The target is a DinB family protein from Staphylococcus.

Target sequence: MMDLNEYEWVKQNRNILLEQCSILDENEFSKEFEFGFQSIKKSLIHIAGCYHAWLGSFVLEKTKTPLFTSEEIEELEIDDIKQYFLQADQYMEEILKRSSNELDNYIEKSPEWKQGNETIMKTMHQLLFHSVTHEYHHKGQIVTMLRMLGYTPNNTDVLFLDI

Starting binder: SSRQEIGRFLMLFNRKSREEFLEFVRENPDFFEGVREREFPEFESLEDLLEEAEDESEEGEELLRKLMRDARDFFFMQQL

Computed backbone of the complex, before any changes:
């Protein structure tokens, strides 16, 4: 079971990546590629959006509109994205304080933000693990985008964190 | 069309013609009604949006291109 200490490692990894992304100019930050989520900017927003959608909305019911529209995304800057992640962290940390029995109970809902009105039946444990692995999937795509822009990505492997 | 076919088309839309865009929208009305509802709430229906986007003016061309870009973002945001 992932715990608060392991999630601290996830946050430290992400902060290294966010700091490197902060040095990009707007053209680099918003440059569209033909893979992944099209840009570093949209990829970061999507990572945080996954936490907001599953944890903030589906599990905790603290928002009905966890995701941004295209127009809203266009207006976001790196500091806005950092704030979006900080709120995502609060959702995750609240869930990680719950008992193992609570984390393994099924939640069954039809979230308004998911097209098709499909009923989703998942546990909090499944959703928090999904959210973290989803982040690392897209982090790999962002690292590739950084290399394609001519940057050497900072080392964001958990084994090399100064913990 | 399958979710994979929708994703593939939208990832490569810069290589598609105006006629290909319009045909694709009409072949996938449920998906694009979702896009209309989320990204284009000023239009009451997908058909109303398409009537404006089909206009061969500069404004119609810009609307159709915006529709494809916003559809791509919408599709991506659904890959949670």
């Amino acid at each position: 079971m992932m715990d608060l200490n392991e999630y601290e490692w996830v946050k430290q990894n992400r902060n290294i990546l966010l700091e490197q992304c902060s040095i990009l100019d707007e053209n680099e930050f918003s440059k569209e590629f033909e893979f992944g989520f099209q840009s570093i900017k949209k990829s970061l927003i999507h990572i945080a959006g996954c936490y907001h959608a599953w944890l903030g909305s589906f599990v905790l019911e603290k928002t009905k509109t966890p995701l941004f529209t295209s127009e809203e995304i266009e207006e976001l800057e790196i500091d806005d994205i950092k704030q979006y992640f900080l709120q995502a962290d609060q959702y995750m940390e609240e869930i990680l304080k719950r008992s193992s029995n609570e984390l393994d109970n099924y939640i069954e809902k039809s979230p308004e933000w998911k097209q098709g009105n499909e009923t989703i039946m998942k546990t909090m444990h499944q959703l928090l693990f999904h959210s973290v692995t989803h982040e690392y999937h897209h982090k790999g795509q962002i690292v590739t985008m950084l290399r394609m822009l001519g940057y050497t990505p900072n080392n964001t492997d958990v084994l090399f964190l100064d913990i | 069309s399958s979710r994979q076919e929708i994703g593939r088309f939208l990832m490569l839309f810069n290589r598609k013609s105006r006629e290909e865009f319009l045909e694709f929208v009409r072949e996938n009305p449920d998906f694009f009604e979702g896009v209309r509802e989320r990204e284009f709430p000023e239009f009451e229906s997908l058909e109303d949006l398409l009537e404006e986007a089909e206009d061969e003016s500069e404004e119609g061309e810009e609307l159709l291109r915006k529709l494809m870009r916003d559809a791509r973002d919408f599709f991506f945001m659904q890959q949670l």

All structures and binding effects here are model predictions, and experiments might show otherwise.

## Mutant 1

What happens when the binder's fifth helix takes F76H and Q78Y?

Prediction: The mutant ranks worse than the starting design, which remains the incumbent. F76 packs against target F37, K42, H46 and H138; histidine keeps only F37, adding a hydrogen bond to target Q38. Y78 trades glutamine's hydrogen bonds to the backbone of target W113 and Q115 for packing on L67 and W113. Either substitution could be responsible.

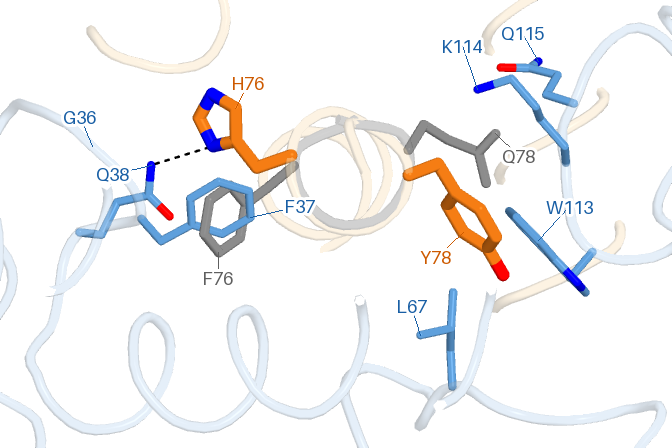
F76H and Q78Y, old side chains gray and new ones orange, with target F37, Q38, L67, W113 and Q115 in blue. Here and below, any dashes link polar atoms that lie close in one sampled model; the discussion ignores those that don't recur across predictions.

## Mutant 2

How does the binder fare with R38S in helix 3 and D73E in helix 5?

Prediction: It falls far behind, with no reliable placement on the target. In the incumbent, R38 hydrogen-bonds to the backbone of target L67, while D73 forms a salt bridge with target K42 and a hydrogen bond with S70. Serine may be too short for the first job, or glutamate too long for the second.

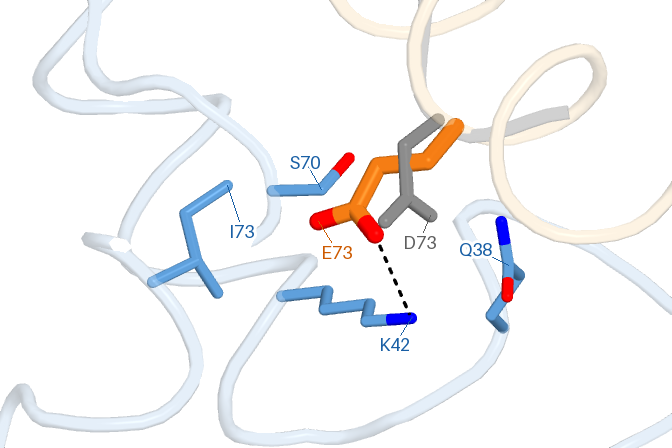
D73E beside target Q38, K42, S70 and I73.

## Mutant 3

What about L12R in helix 1 and R38Y in helix 3?

Prediction: This mutant ranks better and becomes the incumbent. Y38 preserves the hydrogen bond to target L67 and extends packing from T69 to F68, plausibly because tyrosine combines a hydroxyl with a broad ring. R12 grazes target E34, where leucine had no lasting contact. Their contributions cannot be separated.

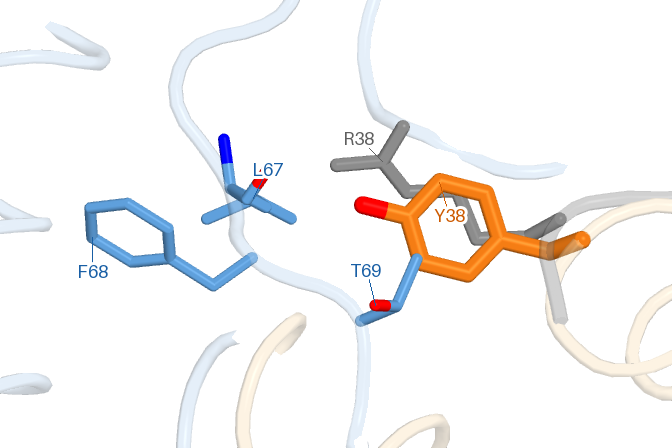
R38Y with target L67, F68 and T69.

## Mutant 4

What do serines do at D73 and at L80, the binder's loop-borne last residue?

Prediction: D73S with L80S scores far below the incumbent, and its docking is uncertain. L80 nestles among target H46, C50, W54, L67 and W113, its backbone hydrogen-bonding to W54 and H130. Serine offers neither that nonpolar bulk nor aspartate's charge for target K42, so both losses may matter.

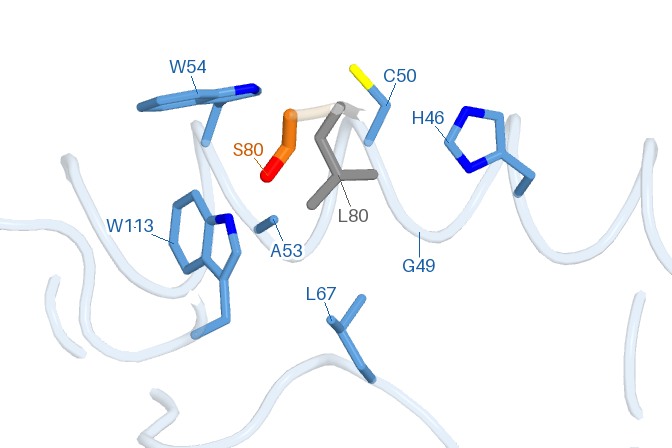
L80S overlaid on the incumbent's pose, near target H46, C50, W54, L67 and W113.

## Mutant 5

Where do F31I in helix 3 and R72H in helix 5 leave the design?

Prediction: Far behind the incumbent. H72 gains a hydrogen bond to target Q38 but loses arginine's salt bridge with E32. That bridge may outweigh arginine's uncomfortable proximity to positive target K42. Residue 31 only brushes target Q115 before and after, though it could matter to the binder's own fold.

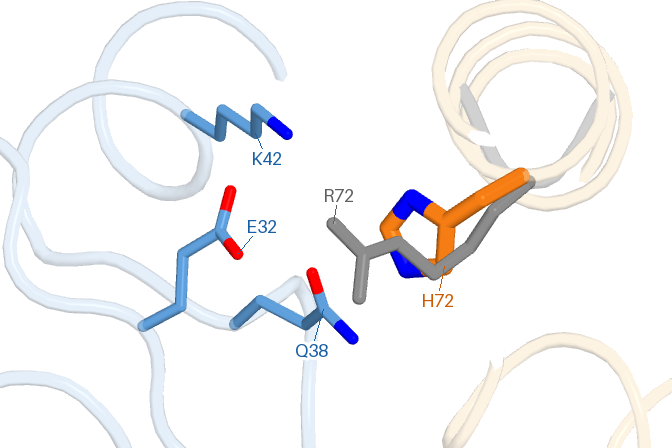
R72H among target E32, Q38 and K42.

## Mutant 6

Does combining R12N in helix 1 with F74W in helix 5 change anything?

Prediction: The ranking is about level, so the incumbent stays. W74 keeps phenylalanine's packing on target Q115 and adds a hydrogen bond, while N12 gives up a faint contact with target E34. An extra hydrogen bond need not mean a net gain.

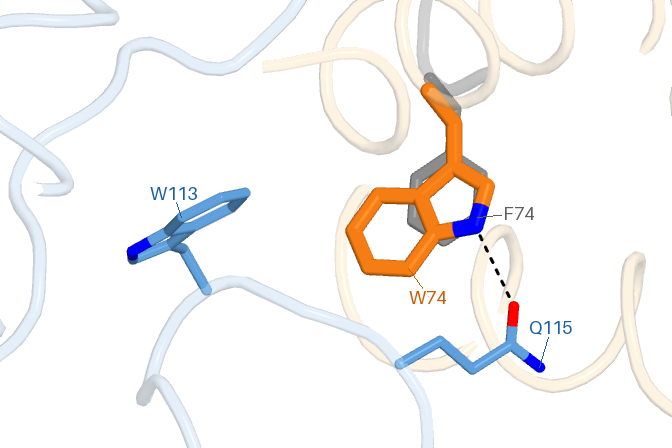
F74W beside target W113 and Q115.

## Mutant 7

What follows from F31M in helix 3 and L80N at the tail?

Prediction: The pair ranks far worse, and no dependable binding pose emerges. Asparagine is roughly leucine's size but polar, probably a poor match for the pocket around target W54 and W113. F31, which skims target Q115, may also contribute.

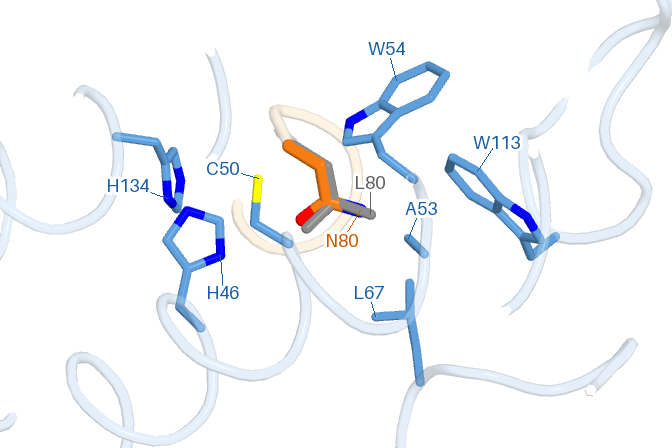
L80N with target H46, C50, W54, L67 and W113.

## Mutant 8

How do R15K in helix 1 and F31L in helix 3 compare with the incumbent?

Prediction: They are expected to reduce affinity greatly. Lysine keeps the charge but loses R15's salt bridge with target E34, and binder M11 slips off target E34 and F35. Arginine's reach may therefore secure helix 1. L31 gains a backbone hydrogen bond to target Q115, yet every F31 replacement accompanies a large drop, so it remains a suspect.

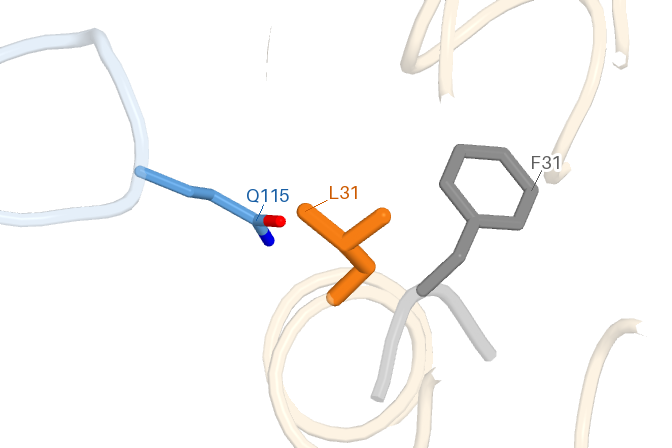
F31L next to target Q115.

## Mutant 9

What is the effect of F76W in helix 5 and L80Y at the tail?

Prediction: The mutant comes out behind. W76 packs on target F37 just as phenylalanine does. Y80 also reaches target G49 and A53 but no longer packs on W54, while binder E39 and D73 stop packing against target S70. The larger rings may nudge the binder out of position.

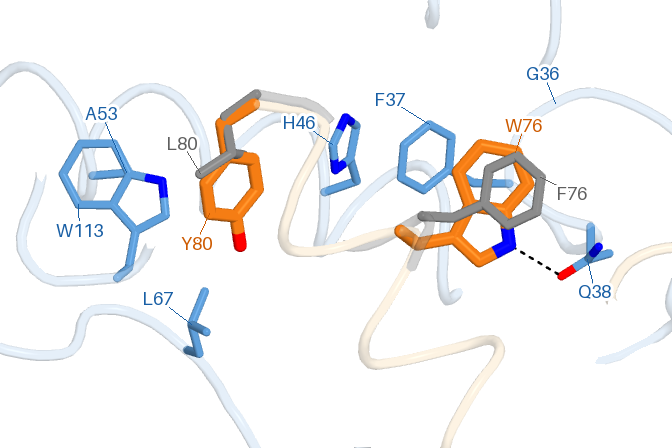
F76W and L80Y near target F37, H46, A53, L67 and W113.

## Mutant 10

What do R69M and Q79L, both in helix 5, bring?

Prediction: They roughly tie with the incumbent and are not kept. Residue 69 has no persistent target contact in either form. L79 loses a backbone hydrogen bond to target H46, which seems dispensable, although new contacts between binder Q78 and target K114 may compensate.

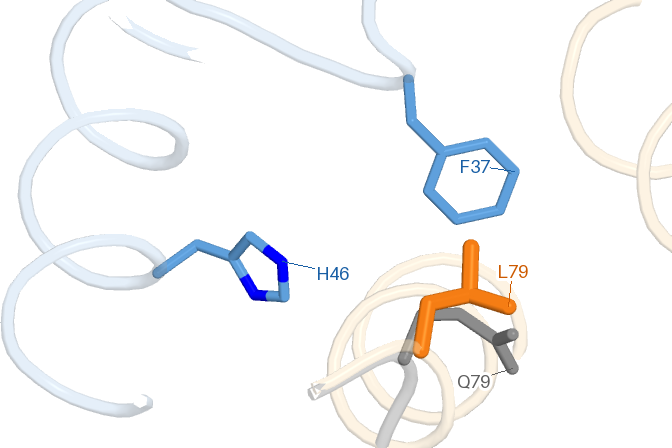
Q79L with target F37 and H46.

## Mutant 11

How does K66R in helix 5 play out alongside L80V?

Prediction: Little changes in the ranking, and the incumbent stands. V80 exchanges target L67 for A53 but keeps the other pocket contacts, suggesting that a compact hydrophobic side chain suffices. R66 loses lysine's salt bridge with target E71, while binder R69 gains one with target E74.

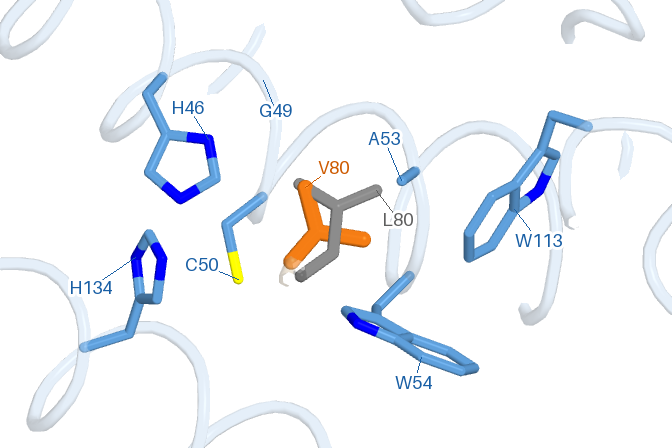
L80V among target H46, C50, A53, W54 and W113.

## Mutant 12

What comes of R3E in helix 1 and D70N in helix 5?

Prediction: The pair scores above the incumbent and replaces it. N70 packs against and hydrogen-bonds to target S70 just as aspartate does, and residue 3 stays clear of the target. The contacts do not explain the gain.

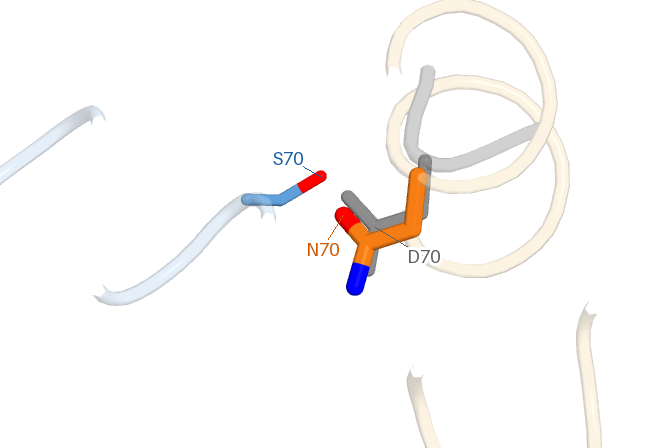
D70N beside target S70.

## Mutant 13

And if helix 5 carries R72Y and Q79S?

Prediction: This mutant ranks worse. Y72 hydrogen-bonds to the backbone of target G36 but, like histidine earlier, forfeits the salt bridge with E32, again hinting that positive charge matters. S79 loses the backbone hydrogen bond to target H46, though that loss was tolerated with Q79L.

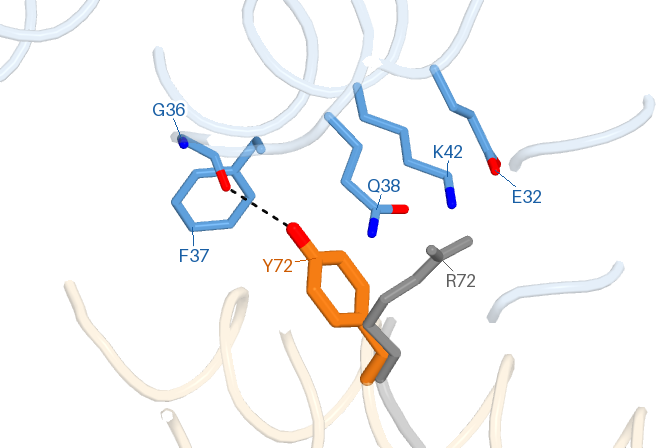
R72Y with target E32, G36, Q38 and K42.

## Mutant 14

What do the helix 5 neighbors D73M and F74W do together?

Prediction: They come out far behind. M73 packs on target F37, K42 and I73, but cannot reproduce aspartate's salt bridge with K42 or hydrogen bond to S70. W74 again hydrogen-bonds to target Q115. Since it was tolerated earlier, D73M is the likelier cause.

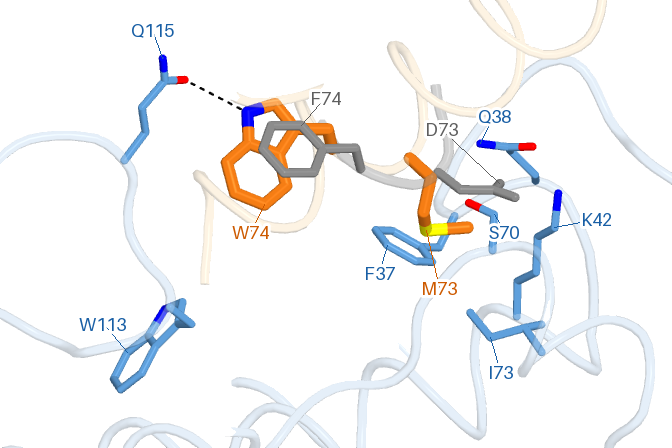
D73M and F74W near target F37, K42, S70, I73 and Q115.

## Mutant 15

How do F21R in helix 2 and F76S in helix 5 perform?

Prediction: The mutant ranks better and takes over as incumbent. Residue 21 makes no stable target contact either way, and S76 still touches target F37, so a ring seems unnecessary there. Binder Y38 and Q78 gain hydrogen bonds to the backbone of target F68 and Q115, respectively. A smaller residue 76 may let the binder settle differently, but F21R could equally contribute.

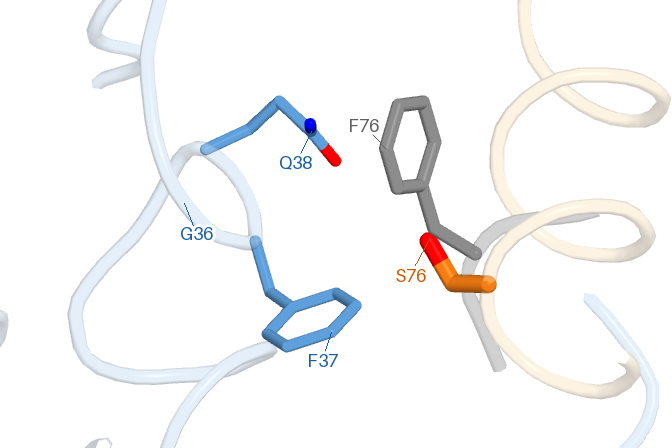
F76S beside target G36, F37 and Q38.

## What the target wants

The best design carries R3E, L12R, F21R, R38Y, D70N and F76S, and ranks far above the start in the prediction.

Final binder: SSEQEIGRFLMRFNRKSREERLEFVRENPDFFEGVREYEFPEFESLEDLLEEAEDESEEGEELLRKLMRNARDFFSMQQL

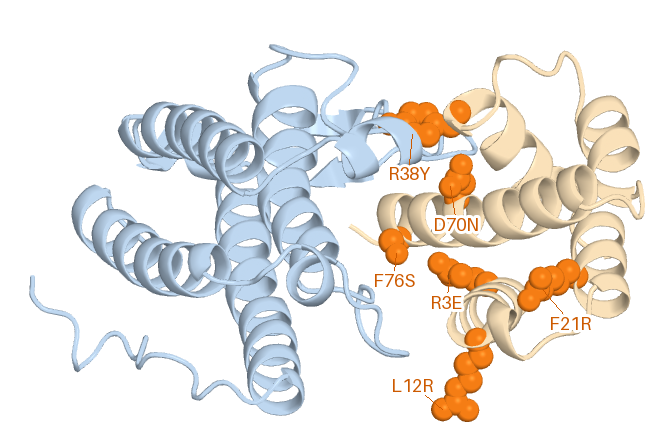
The final complex, target pale blue and binder pale orange, with substituted side chains as orange spheres.

Because substitutions came in pairs, the lessons are inferences. The predictions favor aspartate at binder position 73 for target K42 and S70, arginines at 15 and 72 for target E34 and E32, and leucine or valine at 80 for the pocket by target C50 and W113. They also favor designs with tyrosine at 38 and glutamine at 78, both hydrogen-bonding to the target's backbone, asparagine at 70 against target S70, and a small serine at 76.

They argue against polar or bulky aromatic residues at binder position 80, against replacing D73, R15 or R72, even with a like charge where that was tried, and, more tentatively, against altering F31.